The target is the peptidase C51 domain of staphylococcal secretory antigen ssaA2, from Staphylococcus aureus: MAPSSNGRSISSGYTSGRNLYTSGQCTYYVFDRVGGKIGSTWGNASNWANAAARAGYTVNNTPKAGAIMQTTQGAYGHVAYVESVNSNGSVRVSEMNYGYGPGVVTSRTISASQAAGYNFIH

The starting design is a 70-residue helical minibinder: SERDAERYADLYEEFLRELGEAEAQRDIIEELRRRAREGGFEGFRRAFLEEDSDKLFRIFMRFARRKLAQ

Folding the sequences together gives this model.
Amino acid sequence: MAPSSNGRSISSGYTSGRNLYTSGQCTYYVFDRVGGKIGSTWGNASNWANAAARAGYTVNNTPKAGAIMQTTQGAYGHVAYVESVNSNGSVRVSEMNYGYGPGVVTSRTISASQAAGYNFIH
Amino acid sequence: SERDAERYADLYEEFLRELGEAEAQRDIIEELRRRAREGGFEGFRRAFLEEDSDKLFRIFMRFARRKLAQ
């Protein structure tokens, strides 16, 4: 079954979009990390869950490798790329500008209970 | 005039269509049009920057200037 124009996912979303996000920011990193398979005009990270839903992506609280972890915490929110999900439910993410300055990529492990409080865009 | 300012919302819709994002962003396009009617270009600009980055605004304005120069 081919997906409809509203049935988008990171594996079958937009193609060939330019990365219009600000270099050094979490949104720029995640757009690149997902191969540009998302919108380039979704705005601040805090808006990404809403923008993704409007564009036909699945947004839920279930982590999955390759998904985008999104929070509205902080003035502009934050996004990270899900590298893996461990058998105990903890989540390994990679991200840019999370406490170490613009352009700096770091990784961290999020507990299963913390992950349940974030949005995941698929 | 307000009609002239609304043209920027129409141009933003065109910009988004070239990116394949216009349908998904319809509510934002309509809000920008409303703010342009109410406050002219400054209303448009202010509303744009409430949702998006200054970088996107500059990229869009380059597109818009090209279209207006034809």

The site spans target loops around L20 and T41 and a helical stretch bearing R54. At the start, binder L16, E21, Q25 and L56 all converge on target T41. Every structure and every effect on binding described here is computed, not measured.

What follows from changing the binder's K to E at position 55, where lysine hydrogen-bonds to the backbone of target Y21?

The modelled interface improves, and this becomes the running best. E55 rests against target T22, and binder L19 reaches target L20. The added packing may outweigh the lost bond.

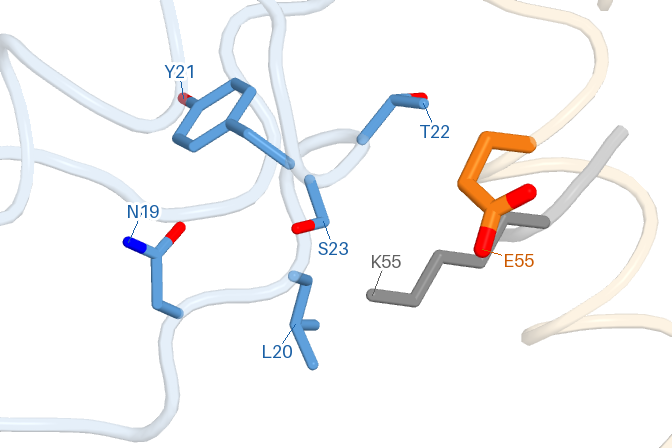
K to E at position 55, with the old side chain gray, the new one orange, and target N19 to S23 blue. Here and below, any dashes link polar atoms that lie close in one sampled model; a bond that most other predictions lack is treated as absent in the text.

The next round combines L to H at position 16, Q to T at 25 and D to T at 52. L16 touches target T41, Q25 hydrogen-bonds to target T41 and R54, and D52 touches target G43. What is the net effect?

The trio is predicted to be tolerated, without gain, so the running best stands. H16 hydrogen-bonds to target T41 and the T52 backbone to target N44, but T25 disengages and binder E21 loses target T41. Gains and losses plausibly cancel.

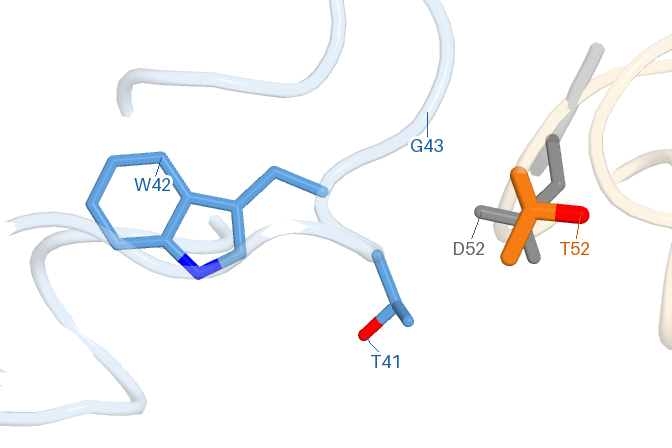
D to T at position 52, beside target T41, W42 and G43.

Binder loop residue S53 only grazes target N44. How does S to D at position 53 fare?

It is predicted to diminish binding. D53 merely brushes target T22 and N44, while contacts elsewhere disappear, including binder E21's hydrogen bond to target S40. The added charge may unsettle an already acidic loop.

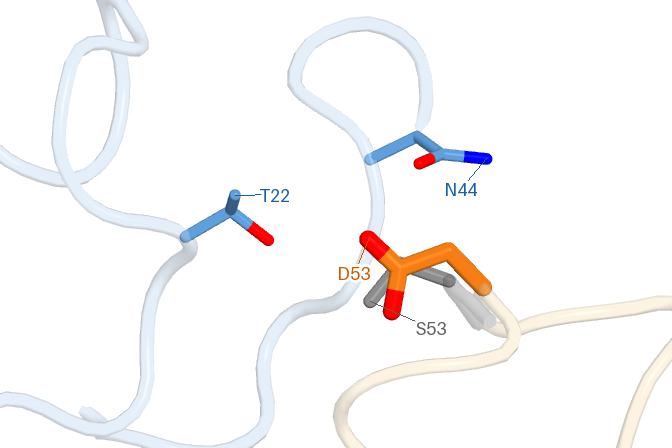
S to D at position 53, with target T22 and N44.

What about S to N at position 53, putting a neutral amide at that same glancing contact?

This is predicted to be severely damaging, and no reliable binding arrangement emerges. Serine's faint contact does not explain so large an effect.

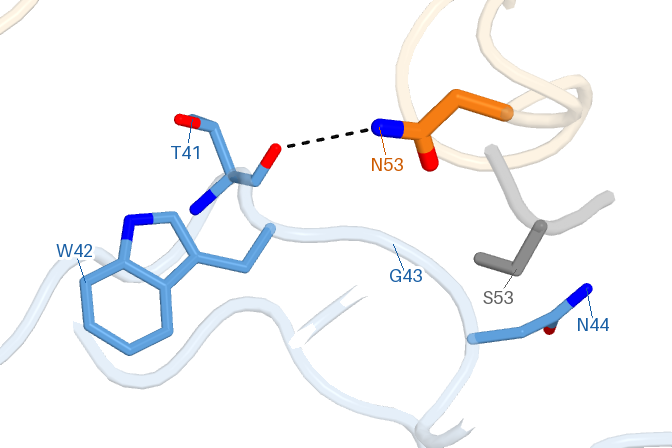
S to N at position 53, near target T41 to N44.

In the binder's second helix, what comes of Q to M at position 25, replacing the amide that bonds to target T41 and R54?

The modelled interface deteriorates. M25 lies against target T41 and W42, but the binder shifts, losing contacts with target Y14, L20 and T22. Target R54 gains a salt bridge to binder D27 but also a like-charged neighbor, binder R26. Here the gains apparently fall short of the losses.

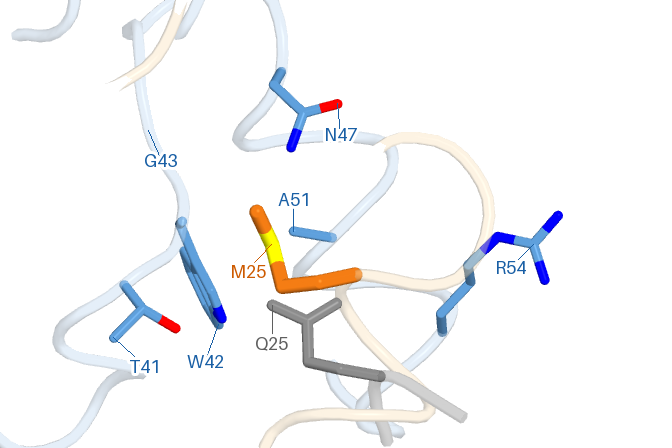
Q to M at position 25, with target T41, W42 and R54.

Binder Q25 bonds to target T41 and R54, I28 leans on target R54, and D52 meets target G43. What happens with Q to Y at position 25, I to E at 28 and D to Q at 52?

Together they are predicted to destabilize the complex greatly. The binder's placement becomes uncertain, and no single substitution can be blamed.

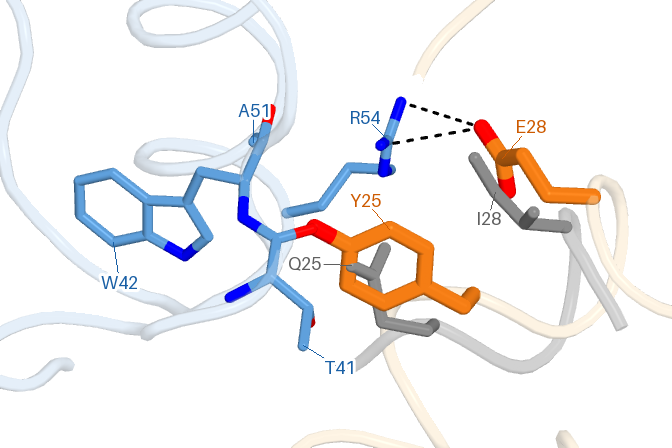
Q to Y at position 25 and I to E at 28, with target T41, W42, A51 and R54.

Suppose Q to L at position 25 alone replaces that partner of target T41 and R54. What results?

Predicted binding falls sharply, with no dependable docking. Leucine cannot make glutamine's hydrogen bonds, and its branched shape may fit less readily than flexible methionine.

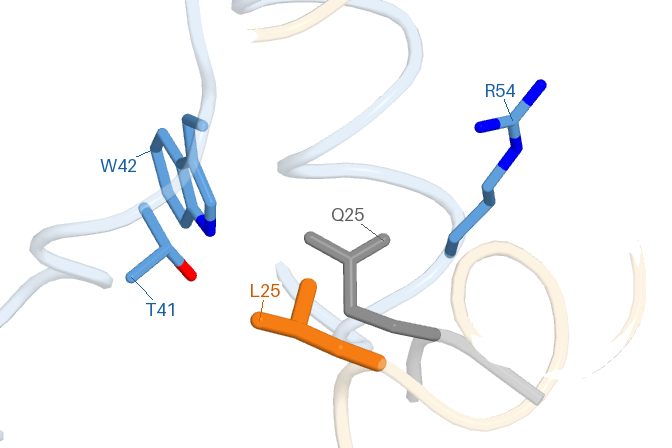
Q to L at position 25, beside target T41, W42 and R54.

Binder E21, in the second helix, touches target Y14 and G39 and hydrogen-bonds to target S40 and T41. What does E to A at position 21 do?

It is predicted to be highly damaging, leaving the binder without a settled position. A methyl group cannot accept hydrogen bonds, so the carboxylate probably serves as an anchor.

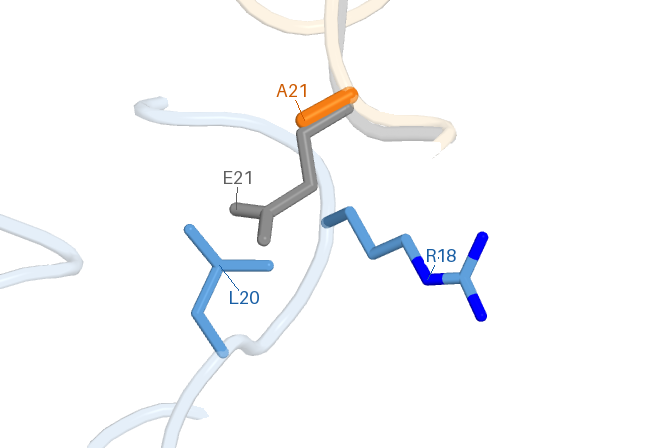
E to A at position 21, the old binder overlaid on the new pose, with target R18 and L20.

Farther along that helix, how does I to W at position 28 play out, where isoleucine lies against target R54?

The modelled interface deteriorates badly, and no new contacts can be trusted. The indole may be too bulky for this spot.

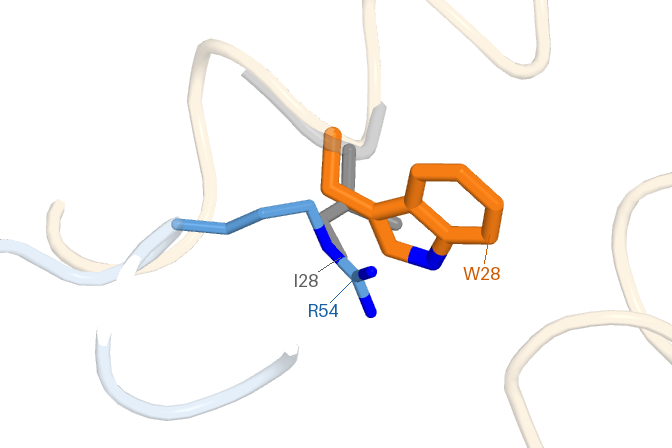
I to W at position 28, the old binder overlaid on the new pose, with target R54.

What if Q to M at position 25 comes with E to K at 50 and E to N at 51? Q25 bonds to target T41 and R54; in the binder's third helix, E50 has no lasting contact and E51 skims target G43, N44 and N47.

The combination is predicted to stabilize the complex and becomes the running best. The binder shifts, M25 settles against target T41 and W42, and the K50 and N51 backbones hydrogen-bond to target N44. Binder E23 also forms a salt bridge with target R54. Since methionine alone is unfavorable, one or both companions seem to make the difference, perhaps by securing a second foothold.

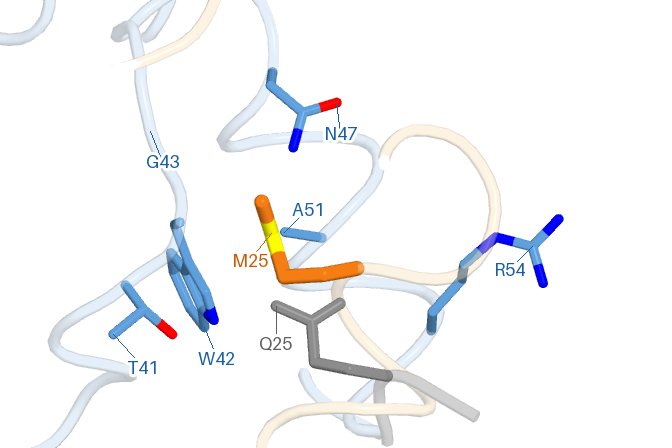
Q to M at position 25, among target T41, W42, A51 and R54.

Binder D52 now sits loosely by target T41, G43 and N44. What is expected of D to F at position 52?

The substitution is predicted to diminish binding. F52 presses on target G43 and binder E55 pairs with target R18, but hydrogen bonds to target N44 and N50 vanish. Accommodating the ring may pull its neighbors out of place.

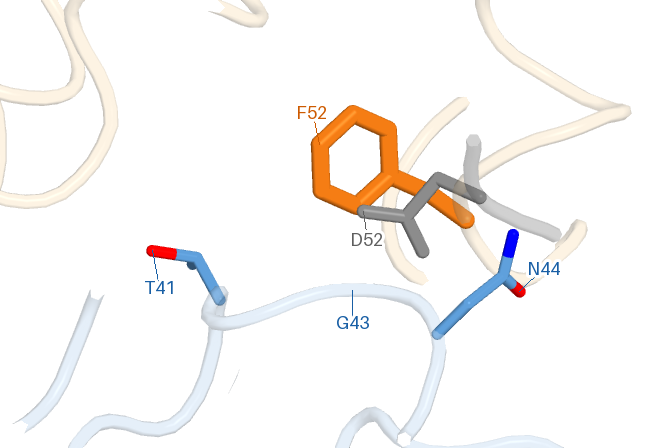
D to F at position 52, with target T41, G43 and N44.

Binder E6 and F15 make no persistent contact, and S53 brushes target T22. How do E to L at position 6, F to M at 15 and S to N at 53 fare together?

Predicted binding is essentially unchanged, and the running best stays. L6 and M15 remain unengaged, while N53 hydrogen-bonds to target T22. The binder's backbone gains bonds to target Y14 and R54, but its D27 loses one to target N50. Asparagine's effect at 53 apparently depends on the surrounding sequence.

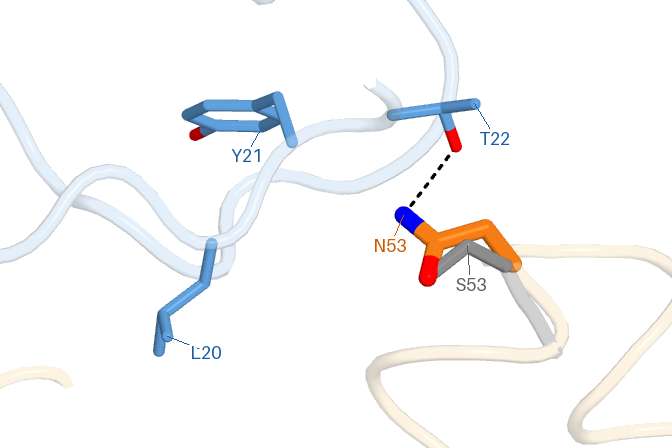
S to N at position 53, beside target L20, Y21 and T22.

With serine still just reaching target T22, what does S to D at position 53 do in this background?

It is again predicted to destabilize the complex. D53 hydrogen-bonds to target T22, but binder R26 and D27 lose their respective contacts with target R54 and N50. Both times, an acid here seems to cost contacts elsewhere.

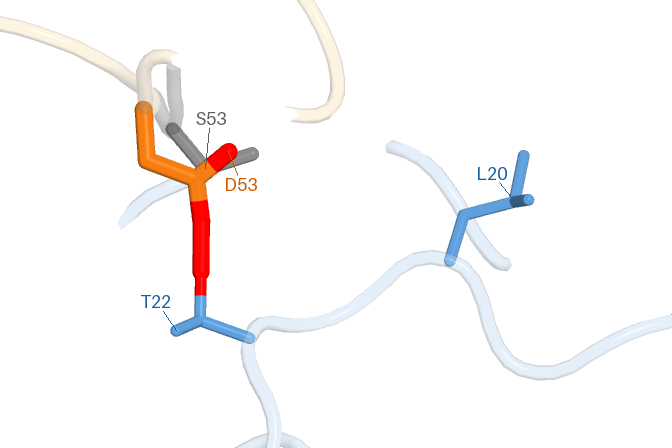
S to D at position 53, with target L20 and T22.

Binder E21 bonds to the backbone of target S40, M25 touches target T41 and W42, and L56 touches target T41. What follows from E to H at position 21, M to W at 25 and L to S at 56?

This round is predicted to be severely damaging, yielding no credible arrangement. Three partners of target T41 change at once, so their shares cannot be separated.

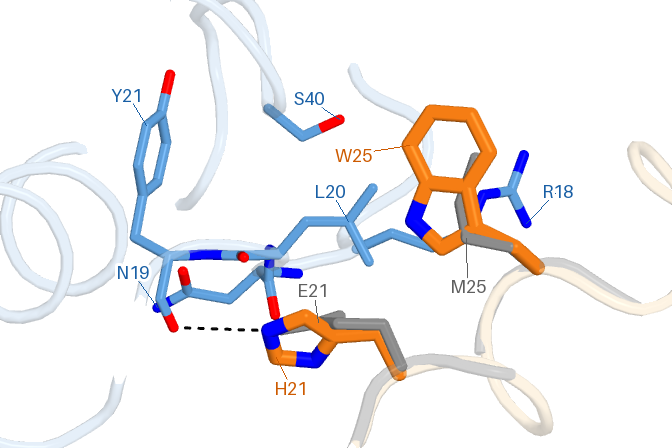
E to H at position 21 and M to W at 25, the old binder overlaid on the new pose, with target R18 to Y21 and S40.

How about M to L at position 25, exchanging one hydrophobic side chain for another against target T41 and W42?

The modelled interface deteriorates drastically, with no well-defined pose. Leucine fares poorly in both backgrounds, suggesting that shape matters beyond hydrophobicity.

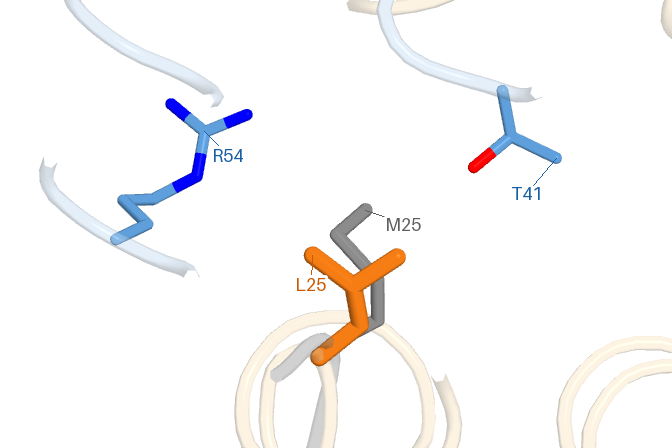
M to L at position 25, the old binder overlaid on the new pose, with target T41 and R54.

Binder E55, in the fourth helix, now has no regular target partner. What does E to K at position 55 bring?

It is predicted to boost binding greatly and becomes the running best. K55 hydrogen-bonds to the backbones of target N19 and Y21, and both it and binder L56 rest against target L20. Lysine's amine suits backbone carbonyls, and its long stem suits leucine. The opposite substitution is favorable in the first round, so the preference probably depends on the intervening substitutions and shifted pose.

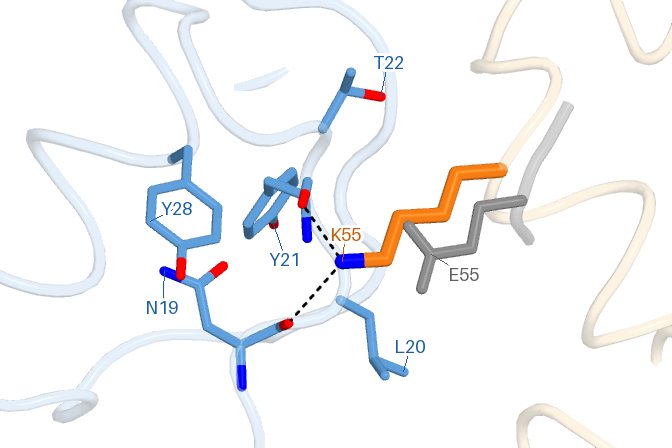
E to K at position 55, with target N19, L20, Y21 and T22.

The overall best, predicted to bind far better than the start, carries Q to M at position 25, E to K at 50 and E to N at 51: SERDAERYADLYEEFLRELGEAEAMRDIIEELRRRAREGGFEGFRRAFLKNDSDKLFRIFMRFARRKLAQ

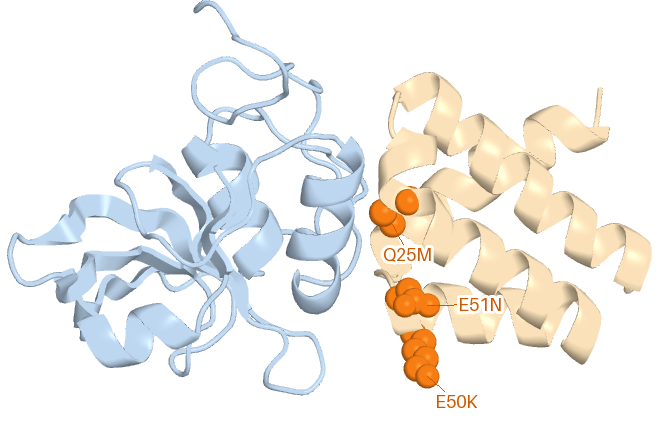
The final complex, with the target pale blue, the binder pale orange and side chains that differ from the start as orange spheres.

The predictions favor a binder that surrounds target T41, with a hydrogen-bonding glutamate at 21, leucines at 16 and 56, and a flexible methionine at 25. That methionine is favored in the company of K50 and N51, whose backbones hold target N44. In this arrangement, lysine at 55 engages the target's N19 to Y21 loop, and acids at 23 and 27 pair with target R54.

They disfavor alanine at binder position 21, leucine at 25, tryptophan at 28, phenylalanine at 52 and aspartate at 53. They also favor revisiting earlier choices once the pose moves, since the preferred charge at a position can reverse.